# Redesigning a minibinder against an archaeal DUF424 domain-containing protein

Target sequence: MYLKIHKKQGEAVVAACDRELLGKTLSEGEMEFEVLEKFYGGDLADISRLPAVICEATIANLIGNKVVEKAVEGGFVEKDKIIEIAGVKHAQVIVI

Starting minibinder: RKIVTVLPPPSSGRSMAEIAEEIKRLFRELPEAPELRREFVRLVSDPEKFDASELSSIRKRLVRIDDSPLASRILSYMNDFLSAYILRQ

Computed backbone of the complex, before any changes:
């Protein structure tokens, strides 16, 4: 997965996407989602890091079937809180 | 610490100003939290003085009010607002 951790003012905003999605625009009907390289274009990381990274985040933005399914396995994402855009899963996690 | 999942907005690419207007509109539909709406309006009135820790405080207090679909939608747009703030240069 691509993984980027944005740290500013004590906040940690995680952006994680499946490797193949970086820089793509996903479109389905009125839904349009840009997998912005500026936001998601961090390090290429093993998907096994995702649970620990989410636990330390303020929020996590997840795009991709592999990334979202890993977060579901870890209990971070509920299945009814996932949207699909052109067959690609998207989820958001908030850590309070 | 608590983990909360919210149904994300179906589109990306909105500006901070566009996202803020959506959050303000949604808060009007949540009458139990007029003080949170006022705090949010003040927080976003000057983007140069935006303090992300104040947004986090509003978010935590909103979660305590309820977990309704409306509150969850406000939270999802607050995620997008913070993300847009991080990207601003």
């Amino acid at each position: 997965m691509y993984l980027k951790i944005h740290k500013k003012q004590g906040e940690a905003v995680v952006a994680a996407c499946d490797r193949e999605l970086l820089g793509k625009t996903l479109s389905e009907g009125e839904m349009e989602f840009e997998v912005l390289e500026k936001f998601y274009g961090g390090d290429l990381a093993d998907i096994s890091r995702l649970p620990a990274v989410i636990c330390e985040a303020t929020i996590a933005n997840l795009i991709g079937n592999k990334v979202v399914e890993k977060a579901v396995e870890g209990g971070f994402v509920e299945k009814d809180k996932i949207i699909e855009i052109a067959g690609v899963k998207h989820a958001q996690v908030i850590v309070i | 610490r608590k983990i909360v999942t919210v149904l994300p907005p179906p589109s990306s690419g909105r500006s901070m100003a566009e996202i803020a207007e959506e959050i303000k509109r949604l808060f009007r539909e949540l009458p139990e939290a007029p003080e949170l709406r006022r705090e949010f309006v003040r927080l976003v009135s000057d983007p140069e003085k935006f303090d992300a820790s104040e947004l986090s405080s509003i978010r935590k207090r909103l979660v305590r009010i309820d977990d309704s679909p409306l509150a969850s939608r406000i939270l999802s747009y607050m995620n997008d607002f913070l993300s847009a703030y991080i990207l601003r240069q």

All structures and effects on binding described here are predictions from a computer model, not measurements.

## The helical face and the edge strand

The first design combined S11E, A52Q, L75V and D80I. The binder's Ser11 and Asp80 had hydrogen-bonded to the target's Glu32 backbone and Gln92, respectively, while its Ala52 lay against target Gln9 and Glu11, and its Leu75 against Ile94. Predicted binding was far worse than for the starting design. No reliable pose emerged, so the loss could not be traced to any one swap.

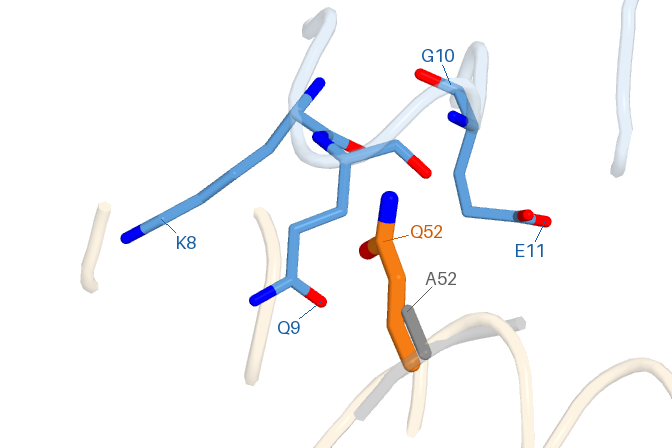
A52Q laid onto the earlier design's pose near Gln9 and Glu11, with the old side chain gray, the new one orange and target residues blue. Throughout, dashed lines are the polar contacts of just the one model drawn; the description keeps to bonds found in a majority of the models.

Next came T5M and I86W. The binder's Thr5 had hydrogen-bonded to the target's Phe76 backbone, and its Ile86 had rested on target His6, Lys8 and Val13. The modelled interface deteriorated sharply. Met5 lay along target Phe76, Val77 and Glu78 but had no hydroxyl to bond with, and Trp86 traded His6 for Glu11. Either the lost bond or the bulky ring may have been responsible.

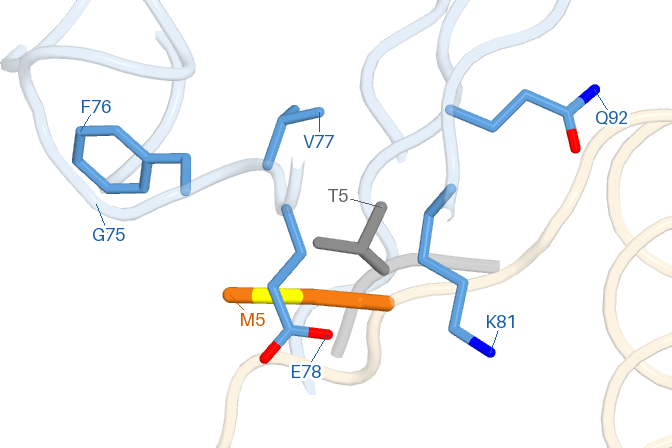
T5M beside target Phe76, Val77 and Glu78.

L82D and L87W altered the binder's fourth helix, where Leu82 had packed against target Val13 and Ile59, and Leu87 against Lys38 and Phe39. This design was predicted to bind much worse, and the model could not place it with confidence. Burying a charged aspartate against hydrophobic residues would be costly, though the tryptophan may also have contributed.

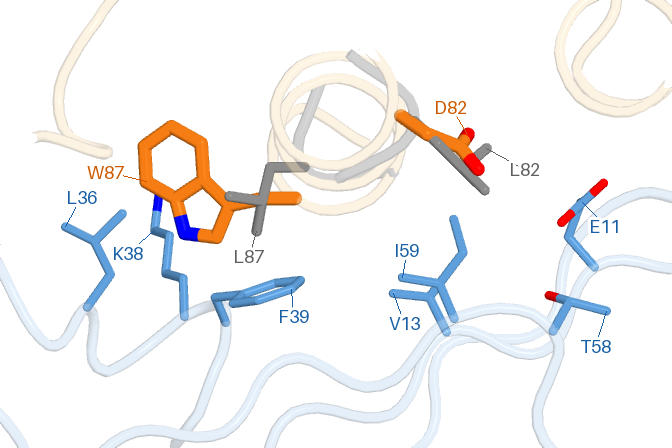
L87W and L82D with target Val13, Lys38, Phe39 and Ile59.

Another design carried P8W, S56R, S76L and L82Y. The binder's Pro8 had nestled among target Ile83, His90, Ala91 and Gln92. Its Ser56 had hydrogen-bonded to target Glu11, Ser76 had grazed Gln92, and Leu82 had covered Val13 and Ile59. The modelled interaction became far weaker, with no dependable pose. Every swap added bulk, so crowding was a plausible cause.

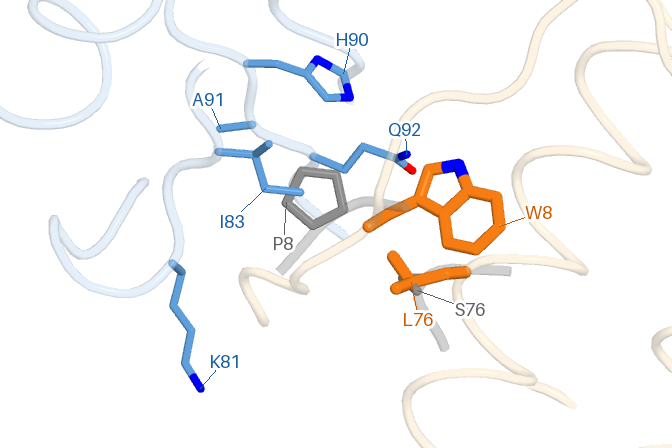
P8W and S76L near target Ile83, His90 and Gln92.

R1Y and L87K changed opposite ends of the binder. Arg1 had bonded to the target's Cys55 backbone and touched Val95, while Leu87 had met target Lys38 and Phe39. Predicted binding was essentially unchanged, and the starting design remained the running best. Tyr1 packed on target Cys55 and Val95, and Lys87 kept the Phe39 contact, suggesting some tolerance at both positions. The binder's Ser11 took over backbone pairing with target Glu32 from Ser12.

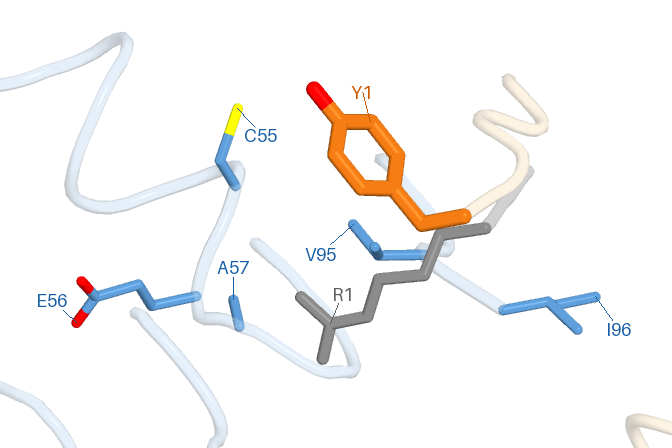
R1Y beside target Cys55 and Val95.

## The strand and the loop that follows it

I3M, L7Y, S11A and L87W were tried together. The binder's Ile3 had packed on target Phe76 and Val95, Leu7 on Lys81 and Ile83, and Leu87 on Lys38 and Phe39; Ser11 had bonded to the Glu32 backbone. The modelled interface got much worse. Met3 and Trp87 reached more of the target, but Ala11 lost the serine's bond, and the binder's Ser12 and Asn79 lost theirs to target Glu32 and Gln92. Extra packing apparently could not make up for these polar contacts.

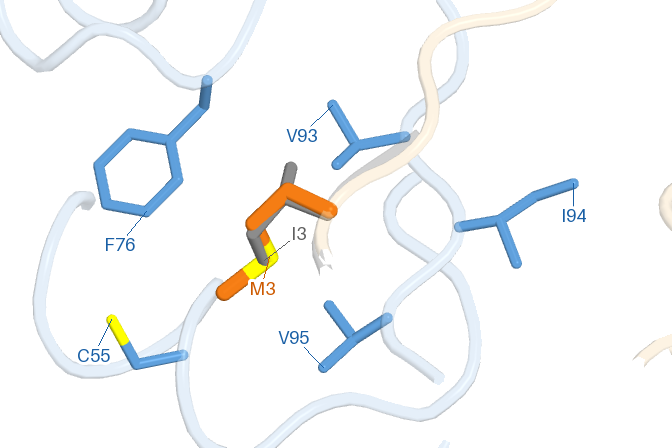
I3M among target Cys55, Phe76 and Val95.

T5S and L7P followed. The binder's Thr5 had bonded to the target's Phe76 backbone and touched Val77 and Lys81, while Leu7 had leaned on Lys81 and Ile83. The pair was predicted to bind more tightly and became the running best. Ser5 bonded to the backbone of target Glu78 instead, and Pro7 kept only the Lys81 contact. Proline restricts backbone motion and may have stiffened the strand's exit, though neither swap was tested alone.

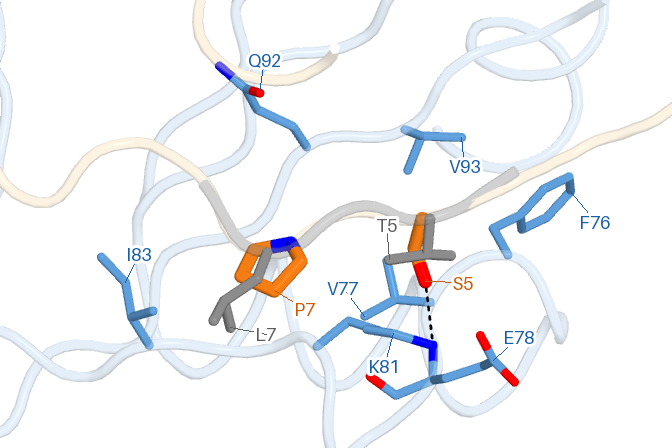
T5S and L7P near target Val77, Glu78 and Lys81.

Onto this went R1G, I3T, P8R and S11L. The binder's Arg1 had bonded to the target's Cys55 backbone, and Ser11 to those of Glu30 and Glu32. Ile3 had covered target Phe76 and Val95, and Pro8 had sat by Ile83 and His90. Predicted binding fell steeply. Thr3 stayed in place, but Gly1 and Leu11 made little or no contact, and Arg8 left the proline's niche for target Phe33 and Gln92. The loop seemed to have lost much of its hold.

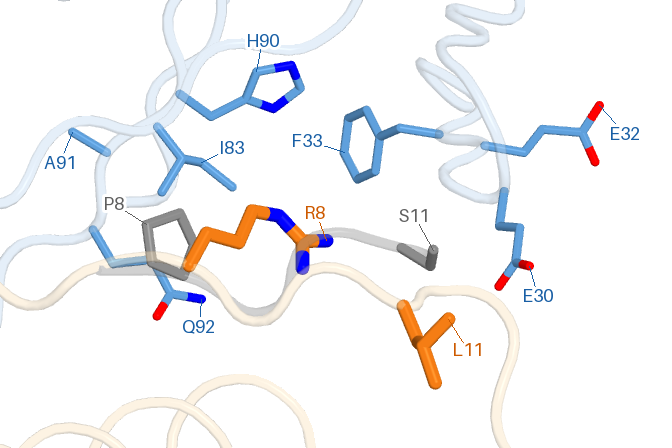
P8R and S11L with target Glu32, Phe33, Ile83 and Gln92.

I3R was paired with I65V. The binder's Ile3 had rested on target Phe76 and Val95, whereas Ile65 had no lasting contact. The modelled interaction got weaker. Val65 stayed clear of the target, and Arg3 bonded to the backbones of target Ile54 and Cys55, while the binder's Arg1 lost its own bond to Cys55. Charge may be a poor fit on this hydrophobic patch.

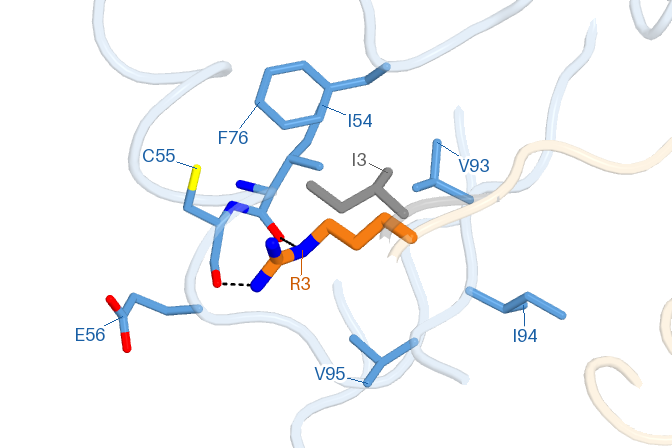
I3R near target Ile54, Cys55, Phe76 and Val95.

The next design held P8W, S12H, S56H and V63I. The binder's Pro8 had fitted against target Ile83, His90, Ala91 and Gln92, and Ser12 had bonded to the Glu32 and Glu34 backbones. Ser56 had bonded to target Glu11, and Val63 had touched Ile96. The design was predicted to bind far more weakly. His56 and Ile63 kept their partners, but Trp8 only skimmed the target and His12 lost the serine's bonds, pointing to the loop as the likely problem.

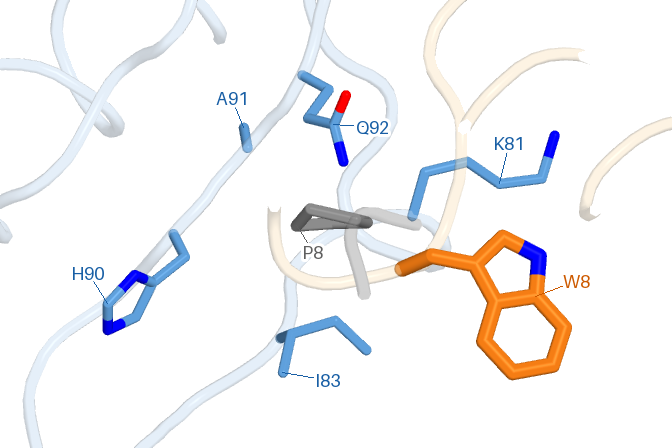
P8W beside target Ile83, His90 and Gln92.

P7L restored the original leucine, alongside P34R, S56A and R88L. The binder's Pro7 had touched target Lys81 and Ser56 had bonded to Glu11; Pro34 and Arg88 had no steady partners. The modelled interface deteriorated. Leu7 spread over target Lys81, Ile82 and Ile83, while Ala56 could not bond to Glu11. That missing bond, or a looser backbone without the prolines, could explain the decline.

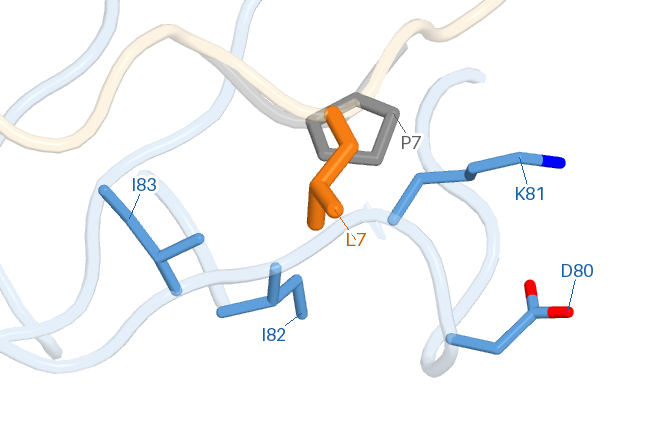
P7L along target Lys81, Ile82 and Ile83.

I3R returned, this time with S68P. The binder's Ile3 had covered target Phe76 and Val95, and Ser68 had made no steady contact. Predicted binding was much worse. Arg3 again took over the bond to target Cys55, and the binder's Ser11 and Ser56 lost their bonds to target Glu32 and Glu11. Pro68 stayed off the target, so it may have deepened the loss by disturbing the binder's fold.

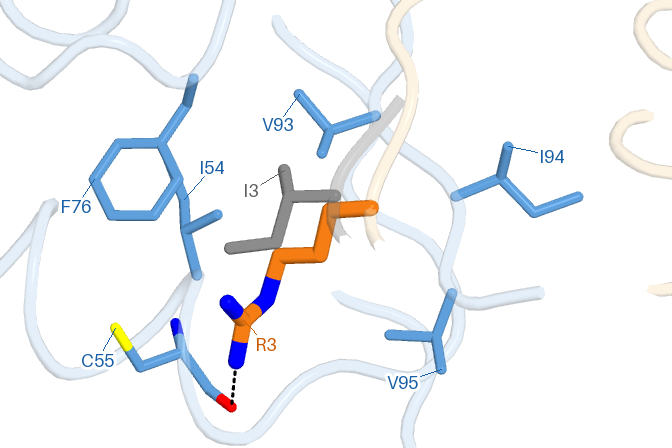
I3R with target Cys55, Phe76, Val93 and Val95.

S5A and S12A each removed a hydroxyl. The binder's Ser5 had bonded to the target's Glu78 backbone, and Ser12 to those of Glu32 and Glu34. The modelled interaction weakened. Both alanines still packed on the target, but these bonds vanished, as did the one from binder Ser11 to target Glu32. Small size alone was apparently not enough for at least one of these positions.

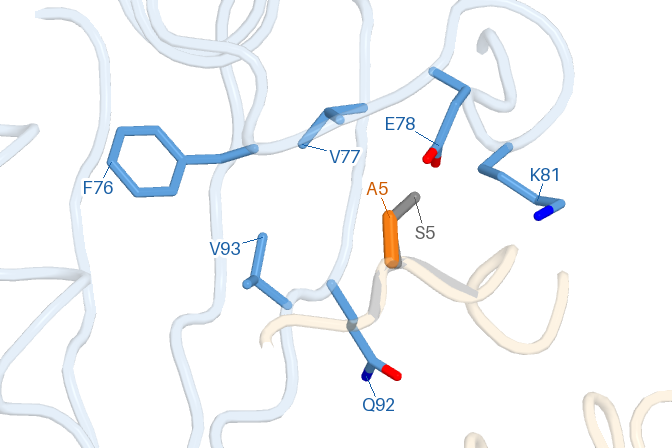
S5A near target Val77, Glu78 and Lys81.

## The loop, the helices and the strand together

V6A, P8H, F50I and L75F came next. The binder's Val6 and Leu75 had both packed on target Ile94, Pro8 had sat by Ile83 and His90, and Phe50 had brushed Gln9. This design was predicted to bind far worse and gave no trustworthy pose. Reshaping the packing around Ile94 and replacing the proline were both plausible causes.

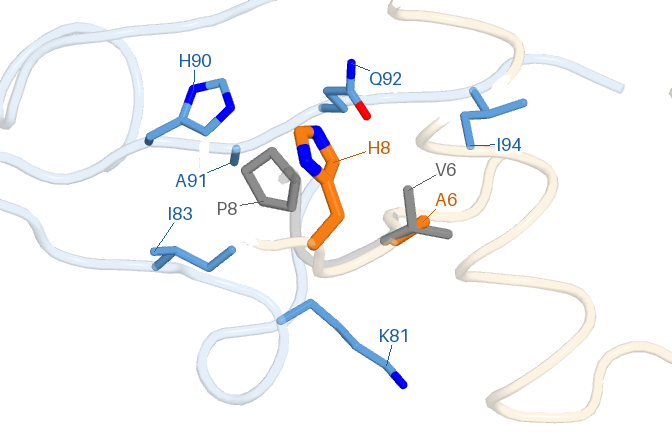
P8H and V6A near target Ile83, His90, Gln92 and Ile94.

P10E, S56R, K60R and Y85W made up the following design. The binder's Pro10 had touched target Met31, and Lys60 had touched Ile96; Ser56 and Tyr85 had hydrogen-bonded to target Glu11 and Gln9, respectively. The modelled interface improved, making this the running best. Glu10 and Arg60 kept the same partners, Arg56 formed a salt bridge with target Glu11, and Trp85 lay across Lys8, Gln9 and Glu11. The backbones of binder Trp85 and Arg88 also bonded to target Lys8. Charge pairing and broader packing probably helped, although no swap was isolated and S56R had earlier appeared in a much weaker design.

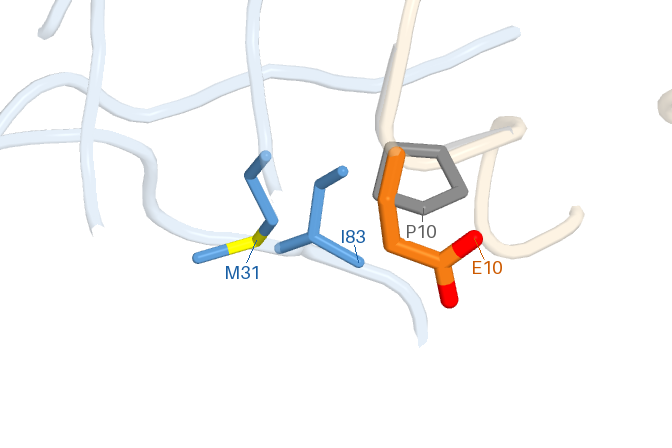
P10E with target Met31 and Ile83.

K2R and N79T were then applied to that design. The binder's Lys2 had paired through its backbone with target Ile96, and Asn79 had packed on Ile59, Gln92 and Ile94 while hydrogen-bonding to Gln92. Predicted binding got worse. Arg2 kept the pairing and Thr79 kept the hydrogen bond, but Thr79 no longer packed on Gln92, and the binder's Asp80 lost its bond to that residue. The branched threonine may have fitted this spot less well.

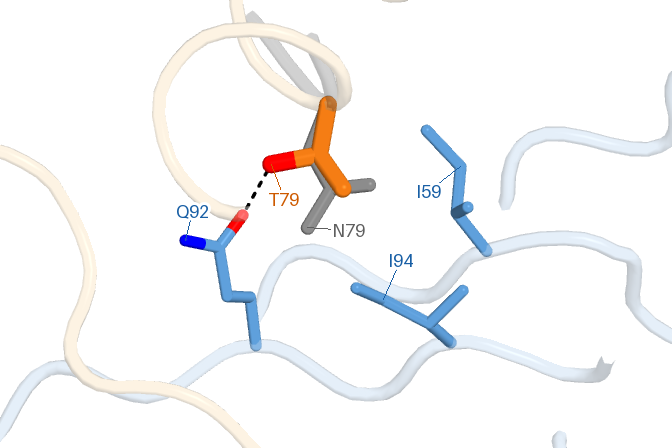
N79T among target Ile59, Gln92 and Ile94.

Another design joined K2M, S76N, S83E and I86W. The binder's Lys2 had paired with target Ile96, and Ser76 had grazed Gln92. Ser83 had touched target Phe39 and bonded to Asn61, while Ile86 had packed on His6, Lys8, Glu11 and Val13. The modelled interaction was far weaker, and the pose was uncertain. The larger side chains at 83 and 86 may have kept the helix from seating.

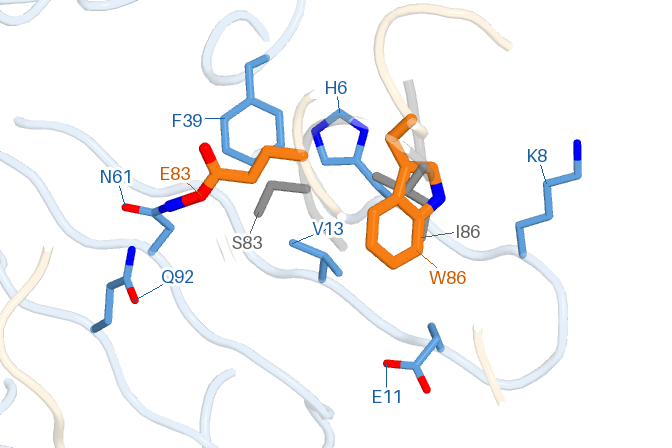
I86W and S83E with target His6, Val13, Phe39 and Asn61.

V4W, P8L, S12N and R88Y were also combined. The backbones of the binder's Val4, Ser12 and Arg88 had bonded to target Ile94, Glu32 and Lys8, respectively, and Pro8 had nestled by Ile83 and His90. The modelled interface deteriorated greatly. Tyr88 kept its bond, but Trp4 and Leu8 made only glancing contact, Asn12 lost Glu32, and the binder's Val6 no longer paired with target Gln92. The strand appeared to have peeled away.

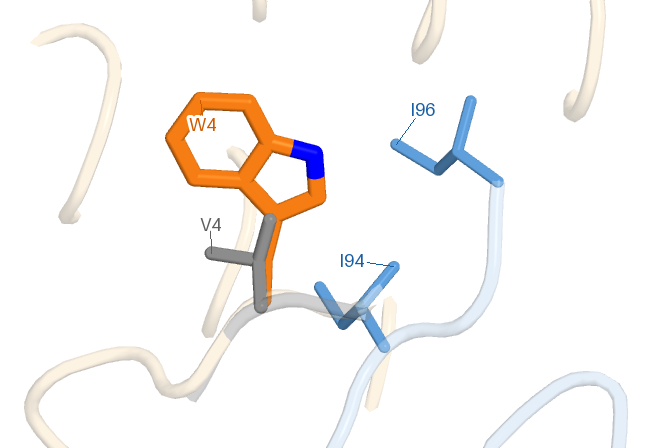
V4W beside target Ile94 and Ile96.

## What the target wants from a binder

The best design overall carried T5S, L7P, P10E, S56R, K60R and Y85W. It had a confidently modelled interface and was predicted to bind far better than the starting design.

Its sequence: RKIVSVPPPESSGRSMAEIAEEIKRLFRELPEAPELRREFVRLVSDPEKFDASELRSIRRRLVRIDDSPLASRILSYMNDFLSAWILRQ

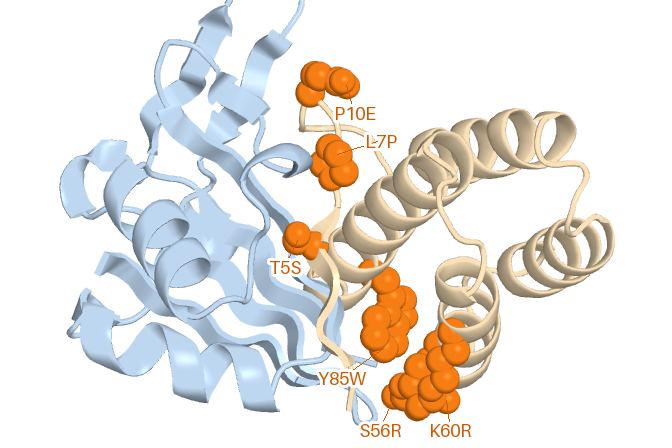
The whole final complex, with the target pale blue, the binder pale orange and side chains that differ from the start as orange spheres.

The predictions favored a binder strand whose residues 2, 4 and 6 paired backbone to backbone with target Ile96, Ile94 and Gln92. They also favored hydrophobic Ile3 over target Phe76 and Val95, a small hydroxyl-bearing residue at 5, prolines at 7 and 8, and serines at 11 and 12 to bond with the target backbone around Glu32.

On the binder's helices, the preferred arrangement put Arg56 opposite target Glu11, Trp85 over Lys8 and Gln9, and Asn79 and Asp80 against Gln92. Aliphatic Leu75, Leu82 and Ile86 covered target Ile94, Ile59 and Val13, and small Ser83 bonded to Asn61.

Binder positions 1 and 87 showed some tolerance. The predictions argued against replacing Pro8 or the loop serines, placing charge at 3 or 82, and putting tryptophan at 4, 86 or 87. Because swaps always came in groups, these preferences remain inferences about the individual positions.